The target was the chemotaxis histidine kinase CheA from Rhodobacterales.

Target sequence: MIEHQKDLSYDDRIAQVRKRFIHTLKDRLDDVLNVVQGEPESSGGETHVRKVHRLLHDMSGNAAMLELDTIEQIVRKGVDIAEHVDTTGADLTQTQITALEAIIQDAHAAAAQLREHYSTL

Starting binder: SRRERRERLRERMRDNPVMARVFERIDELEAFAEELGEEPPADYEPEKLDILEQAVDEGDEELYNHLARQLIPYLDRVIEKRRERRRRQ

Predicted structure:
Amino acid sequence: MIEHQKDLSYDDRIAQVRKRFIHTLKDRLDDVLNVVQGEPESSGGETHVRKVHRLLHDMSGNAAMLELDTIEQIVRKGVDIAEHVDTTGADLTQTQITALEAIIQDAHAAAAQLREHYSTL
Amino acid sequence: SRRERRERLRERMRDNPVMARVFERIDELEAFAEELGEEPPADYEPEKLDILEQAVDEGDEELYNHLARQLIPYLDRVIEKRRERRRRQ
Repeated sequence: MIEHQKDLSYDDRIAQVRKRFIHTLKDRLDDVLNVVQGEPESSGGETHVRKVHRLLHDMSGNAAMLELDTIEQIVRKGVDIAEHVDTTGADLTQTQITALEAIIQDAHAAAAQLREHYSTL
Repeated sequence: SRRERRERLRERMRDNPVMARVFERIDELEAFAEELGEEPPADYEPEKLDILEQAVDEGDEELYNHLARQLIPYLDRVIEKRRERRRRQ
């Protein structure tokens, strides 16, 4: 048998960090959806597209760091859309808004499954 | 204060080789943003590192080194995507 690291303190600490992040996902996804749908809320010169890009990138990076591959993969699709539009200086088209909404719905579903999974731990 | 938190983390971790690798990648991404005329920190706010910073504040070296090691491949993918885009333009 390969020796497993069974340090409850270490495994618990990683699991608690993942659990905390997973519990933030609904609010993070709701925030991105609000921005995608055209309600600017921040000052500081940031465009809607820049804010969408930043919020999605933050979720994707945290998911990658915590090895939450399903969330990272779904959110990265949104990062790719927002980054492309941001670098061209354009606004989101209706087609891109619809695509982002679908991606956000997929991420919500994945987040719900993760919440259920981590509730048994 | 968000940018200030990131620079404080960099200074606190200046002798940590894993964290140094993270900050090398962040520096490269900021250089790409500056070349494009973007306002730093357009893509990277200190808040993206707050999970890491909390582990550092708690003194949990095993945890924050692990998290940093997992972040590095993500940053490498972002950098490579930006390099590929530059080559095509």

All structures and outcomes here were computed, and none was checked by experiment.

Honestly, p.Leu63Arg looked like a large step backward in predicted binding from the starting binder, which remained the template for further swaps. Leu63, in the binder's fourth helix, had rested against target Ile14. With arginine, the binder could not be placed reliably. A charged side chain probably suited that greasy spot poorly, especially near target Arg13.

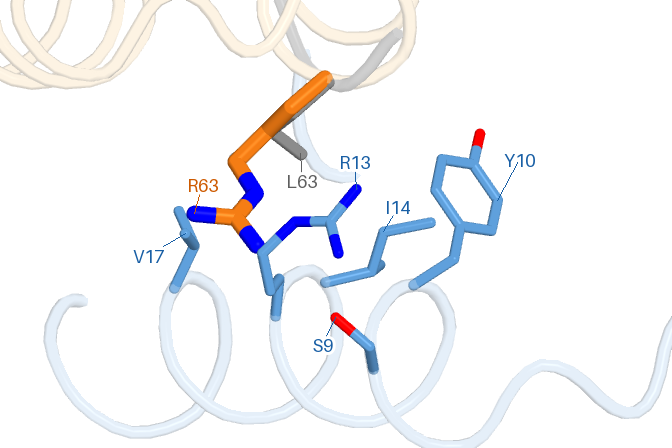
p.Leu63Arg overlaid on the earlier pose near target Tyr10, Arg13 and Ile14, with the old side chain gray, the new one orange and target residues blue. These views use one predicted model apiece and draw its polar contacts as dashes; the discussion ignores those that don't recur across predictions.

If p.Leu71Arg was introduced, binding was predicted to weaken sharply, and the swap was dropped. Leu71, further along the same helix, had joined binder Ile51, Leu52 and Leu67 around target Met65. The variant had no dependable bound arrangement, plausibly because burying a charge in that hydrophobic cluster was costly.

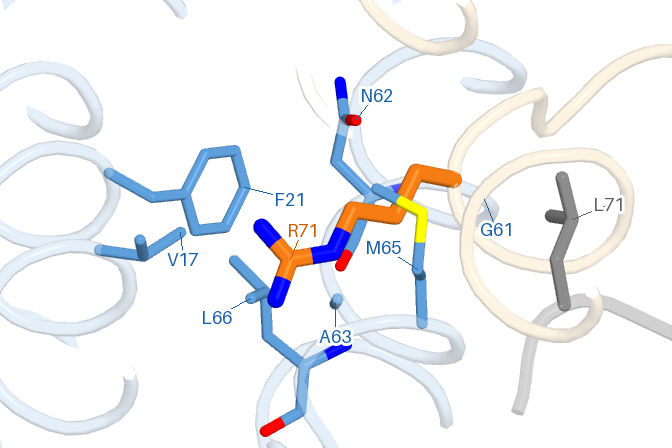
p.Leu71Arg overlaid on the earlier pose near target Gly61, Met65 and Leu66.

The modelled complex bearing p.Asp60Glu/p.Leu63Phe/p.Leu67Met was likely far looser than the template's. In the loop before the fourth helix, Glu60 kept the salt bridge to target Arg13 but stopped packing against it. Phe63 spread from target Ile14 onto Tyr10, Arg13 and Val17, while Met67 reached target Leu66 as well as Met65. Broader contact did not mean a better fit, though no single swap could be blamed. None was kept.

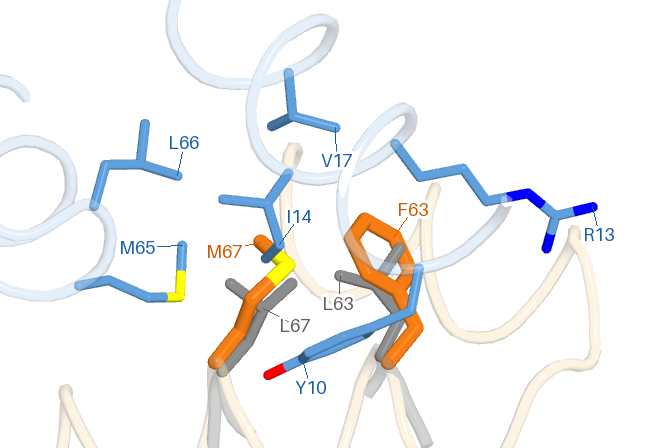
p.Leu63Phe and p.Leu67Met with target Tyr10, Arg13, Ile14, Val17, Met65 and Leu66.

In the p.Arg82Asn variant, predicted recognition of the target was much poorer, so the template stood. Arg82, late in the fourth helix, had no persistent partner on the target, yet replacing it left the binding pose uncertain. The contacts did not explain this.

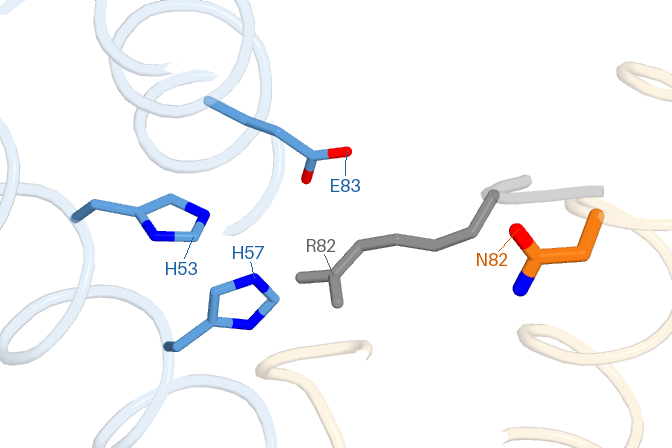
p.Arg82Asn with target His53, His57 and Glu83.

The p.Glu62Asp mutant looked like a step backward in the predictions and was set aside. Near the start of the fourth helix, Glu62 had leaned on target Tyr10 and formed a salt bridge with target Arg13. Aspartate kept only the Tyr10 contact. The charge was the same, but a side chain shorter by one methylene apparently could not reach the arginine.

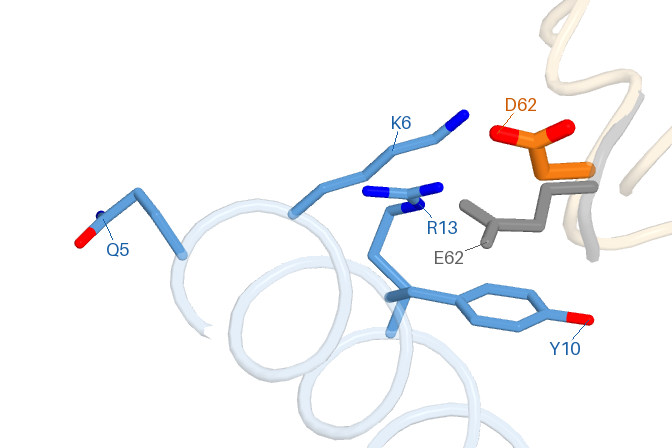
p.Glu62Asp with target Tyr10 and Arg13.

With p.Ala42Leu/p.Ile51Leu/p.Glu62Thr introduced, binding was expected to weaken greatly, and the design was discarded. Loop residue Ala42 had only grazed target Arg50 and Arg54, while Ile51, in the third helix, had sat against target Met65. No trustworthy pose emerged. Threonine could not supply Glu62's salt bridge, but its share of the damage was unknown.

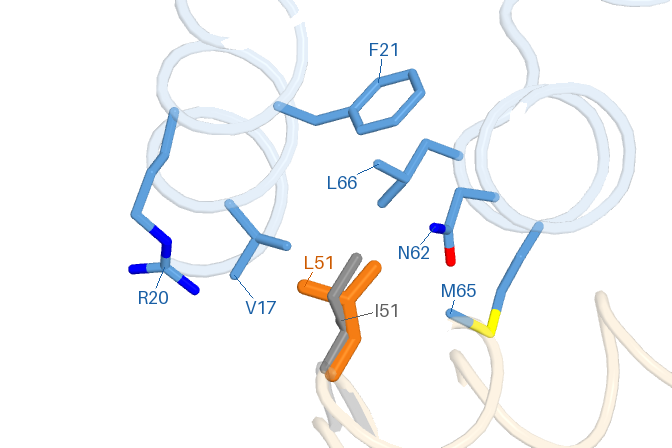
p.Ile51Leu with target Asn62, Met65 and Leu66.

The predicted complex bearing p.Arg8Ala/p.Tyr44Pro/p.Lys48Glu was likely about as tight as the template's, which was retained. Position 8, in the first helix, and loop position 44 had no lasting target contact before or after. In the third helix, Lys48 had merely brushed target His57, Asp58 and Asn62. Glu48 settled against target Gly61, Asn62 and Met65, with a backbone hydrogen bond to Asn62. Its charge near target Asp58, or the accompanying swaps, may have offset any benefit.

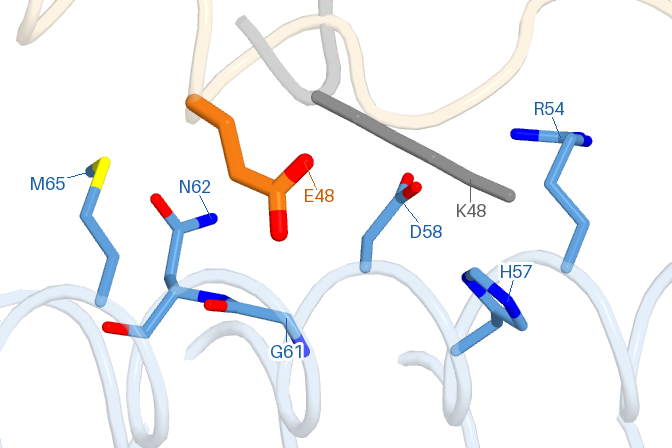
p.Lys48Glu with target Asp58, Gly61, Asn62 and Met65.

In the p.Lys48Gln variant, computed recognition improved, and this design became the template. Where lysine had made glancing contact, Gln48 packed against target Gly61, Asn62 and Met65 and hydrogen-bonded to Asn62 and the backbone of Asp58. A neutral amide can both donate and accept hydrogen bonds, which probably suited this polar patch.

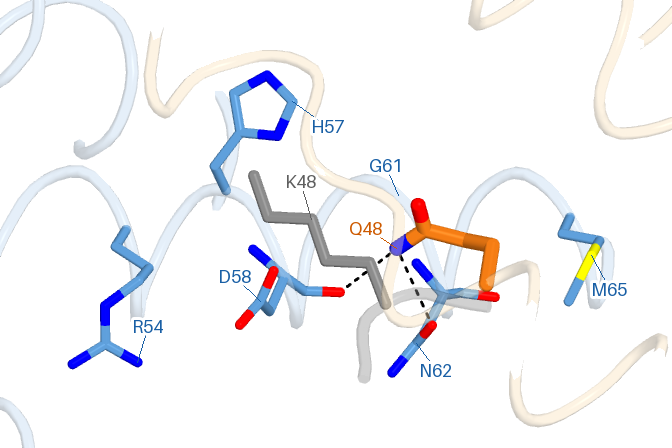
p.Lys48Gln with target Asp58, Gly61, Asn62 and Met65.

Honestly, p.Glu62Trp looked like a major predicted setback, and it was not kept. Tryptophan lay against target Tyr10 and Ile14 but gave up the salt bridge to Arg13. Binder His66 also lost its hydrogen bond and packing with Tyr10. As with aspartate, losing the ion pair seemed costly, and the bulky ring may have crowded its neighbor too.

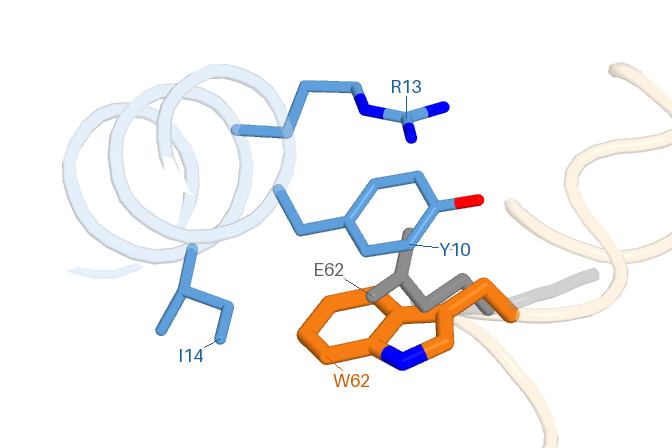
p.Glu62Trp with target Tyr10, Arg13 and Ile14.

When p.Ile26Val/p.Glu38Asp/p.Glu47Ser was introduced, predicted binding improved, and all three swaps entered the template. Position 26, in the second helix, stayed out of contact, while loop residue Asp38 came near the like-charged target Asp86. In the third helix, Glu47 had paired with target Arg28 but also pressed against the negative Asp58. Ser47 instead hydrogen-bonded to target Asp58 and Asn62. Binder Pro41 and Tyr44 gained packing on target Glu46 and Arg54, respectively, and Gln48 added a hydrogen bond to Asp58. Trading repulsion for hydrogen bonds was a plausible cause, though the serine swap was never isolated.

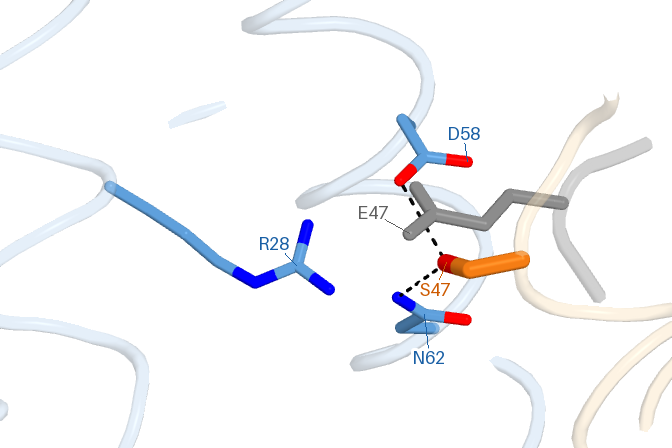
p.Glu47Ser with target Arg28, Asp58 and Asn62.

The modelled complex bearing p.Asp38Leu/p.Asp60Glu/p.Arg82Phe was likely looser, so the template was unchanged. Leu38 shed the repulsion with target Asp86 and skimmed target Arg50, while Phe82 lost arginine's faint contact with target His53. Glu60 preserved the packing and salt bridge with target Arg13, but binder Glu62 lost its own bridge there. Binder Pro41 and Tyr44 came off target Glu46 and Arg54, although Ala42 moved onto Arg54. The longer Glu60 may have competed with Glu62, but the effects could not be separated.

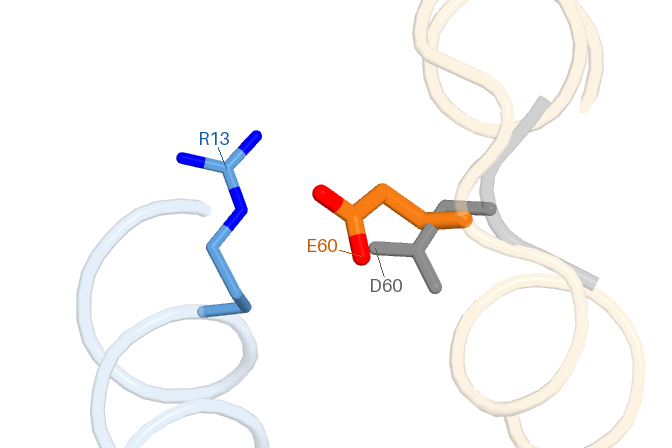
p.Asp60Glu with target Arg13.

In the p.Ser47Leu variant, predicted recognition was poorer, and serine stayed. Leucine touched target Gly61 but lost the hydrogen bonds to Asp58 and Asn62. Binder Gln48 lost its Gly61 packing and rearranged its hydrogen bonds, and binder Arg2 approached the like-charged target Arg54. A new backbone hydrogen bond from binder Pro46 to target His57 evidently did not compensate. This spot seemed to need a small polar group.

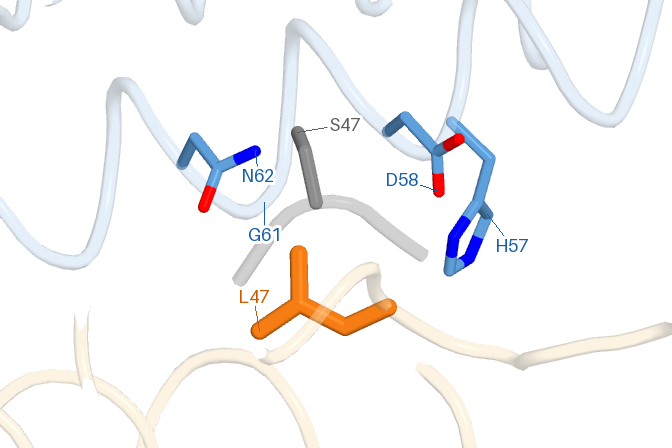
p.Ser47Leu near target Asp58, Gly61 and Asn62, with the old binder overlaid on the new pose.

The p.Tyr74Trp mutant looked like an improvement in predicted binding and became the template. In the fourth helix, Tyr74 had covered target His57, Ser60, Gly61 and Ala64 and hydrogen-bonded to His57. Tryptophan covered the same residues but hydrogen-bonded to Ser60 instead. The small glycine and alanine probably left room for the broader indole ring. Binder Asp38 also no longer sat near target Asp86, which may have helped.

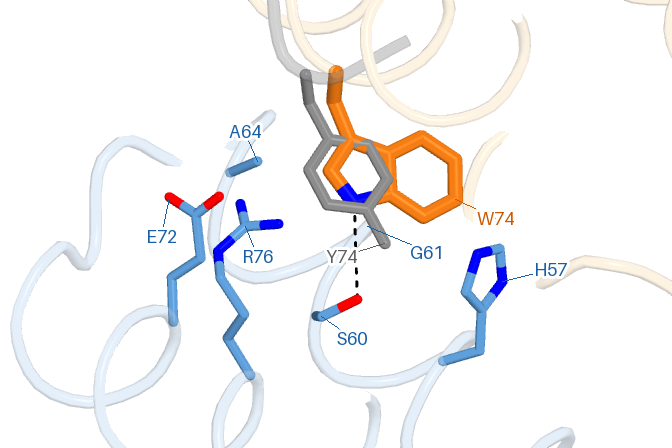
p.Tyr74Trp with target His57, Ser60, Gly61 and Ala64.

If p.Ser47Gly/p.Asp60Arg/p.Glu62Asp was introduced, binding was expected to fall steeply, and the design was rejected. Ser47 had been hydrogen-bonding to target Arg28, Asp58 and Asn62, whereas glycine hardly reached the surface. Arg60 turned attraction to target Arg13 into repulsion, and Asp62 again missed that salt bridge. The binder's loop lost its Gly37 and Pro41 contacts, though Asp38 paired with target Arg50. Any of the swaps could have contributed.

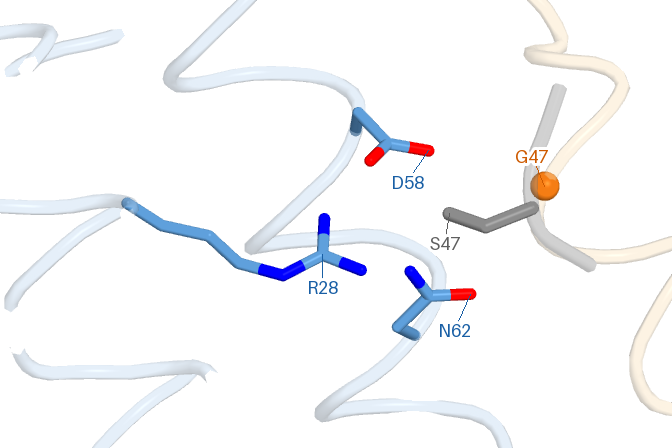
p.Ser47Gly with target Arg28, Asp58 and Asn62.

The predicted complex bearing p.Gln70Tyr was likely much looser, and glutamine was retained. Midway along the fourth helix, tyrosine kept the packing against target Met65 and Glu67 and added a hydrogen bond to Glu67. Elsewhere, binder Gln48 shifted a hydrogen bond from the backbone of target Asp58 to that of Gly61, and binder Arg85 paired with target Asp86. However, binder Gly37 and Tyr44 lost hydrogen bonds to target Arg50 and Asp58, respectively. The ring may have nudged the whole binder out of position.

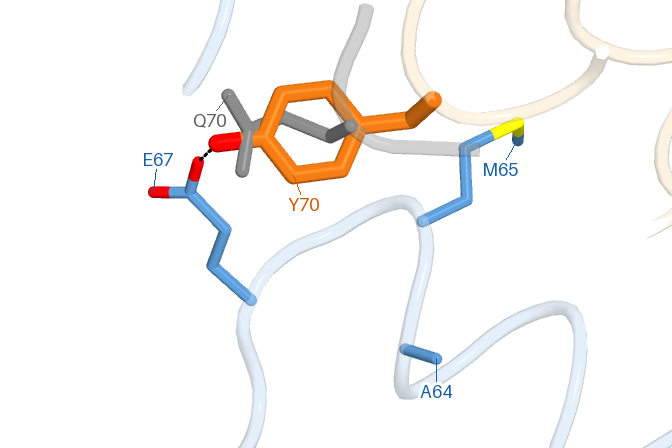
p.Gln70Tyr with target Ala64, Met65 and Glu67.

In the p.Gly37Ala/p.Pro41Glu/p.Leu67Thr variant, computed recognition was far poorer, and no swap was carried forward. Ala37 lost glycine's backbone hydrogen bond to target Arg50, and Glu41 lost proline's packing on target Glu46 and Arg54. Binder Tyr44 also let go of target Arg54 and Asp58. Thr67 still met target Met65, though with a smaller, more polar side chain. Glycine and proline may have shaped the loop, but neither was tested alone.

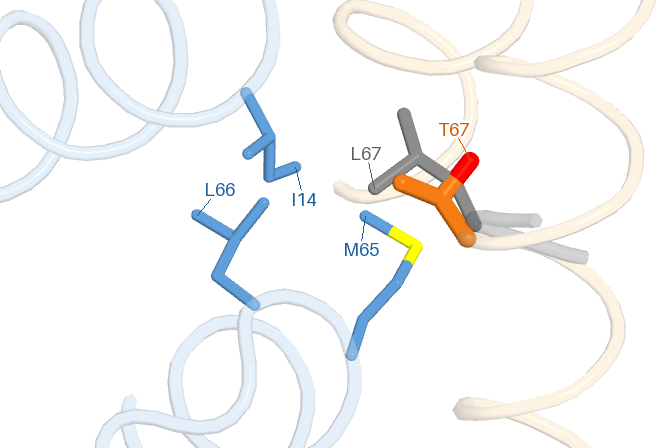
p.Leu67Thr with target Ile14, Met65 and Leu66.

Honestly, p.Glu58Arg looked like a wash in the predictions, so the template stood. In the third helix, Glu58 had scarcely contacted target Arg20, and arginine put a like charge near it. This peripheral position was probably exposed enough for water to screen the repulsion.

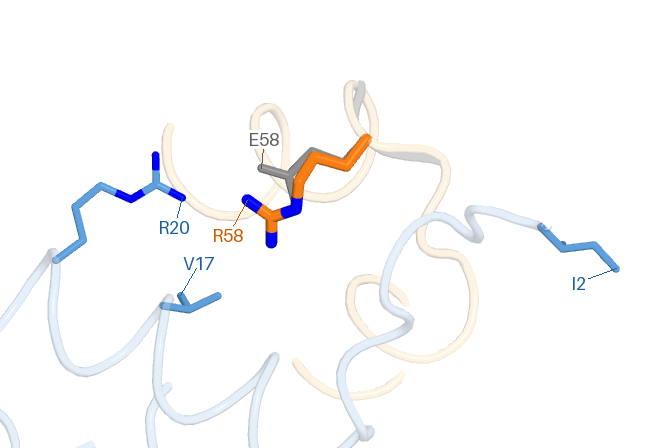
p.Glu58Arg with target Val17 and Arg20.

With p.Leu71Glu introduced, binding was predicted to weaken severely, and leucine stayed. Glutamate traded packing against target Met65 for contact with Gly61 and a hydrogen bond to the Met65 backbone. Binder Gly37 and Pro41 lost their hold on target Arg50, Glu46 and Arg54. Since both charges fared badly here, the position appeared to need hydrophobic packing.

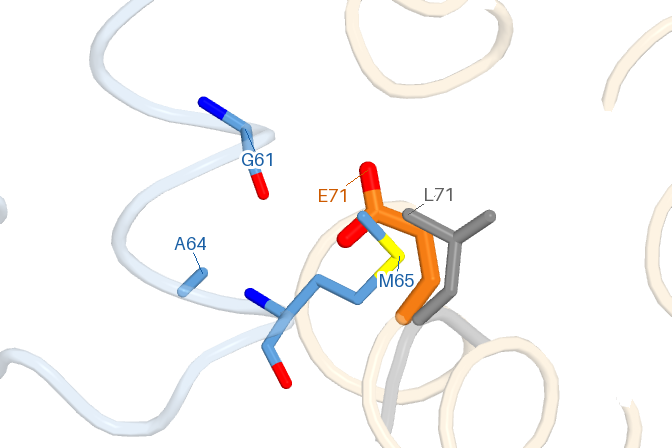
p.Leu71Glu with target Gly61, Ala64 and Met65.

The best design overall carried p.Ile26Val/p.Glu38Asp/p.Glu47Ser/p.Lys48Gln/p.Tyr74Trp. It was predicted to bind far better than the starting binder, with a confidently modelled interface.

Final binder: SRRERRERLRERMRDNPVMARVFERVDELEAFAEELGDEPPADYEPSQLDILEQAVDEGDEELYNHLARQLIPWLDRVIEKRRERRRRQ

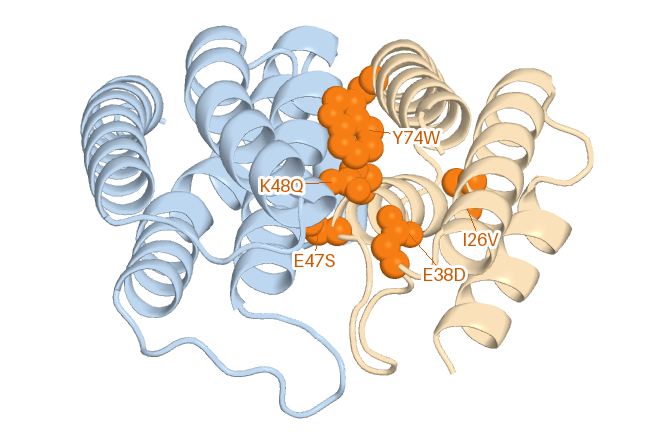
The final complex, with the target pale blue, the binder pale orange and side chains differing from the start as orange spheres.

The predictions favored a hydrophobic center, with binder Ile51, Leu52, Leu67 and Leu71 around target Met65, and binder Leu63 against target Ile14 and Val17. Binder position 74 did better with tryptophan over target His57, Ser60, Gly61 and Ala64. Target Asp58 and Asn62 were best served by neutral hydrogen-bonding side chains, a small serine at binder position 47 and glutamine at 48. Target Arg13 favored acids of suitable reach, binder Asp60 and Glu62, with binder His66 beside target Tyr10. At the edges, binder Gly37, Pro41 and Tyr44 held the loop against the target, while binder Arg77, Lys81 and Arg82 paired with the acidic patch of target Glu72, Asp80 and Glu83.

The predictions argued against charge at binder position 71, arginine at 63, shortening or enlarging Glu62, leucine at 47, tyrosine at 70 and asparagine at 82. They also disfavored swaps that gained a local contact while disturbing the rest of the interface.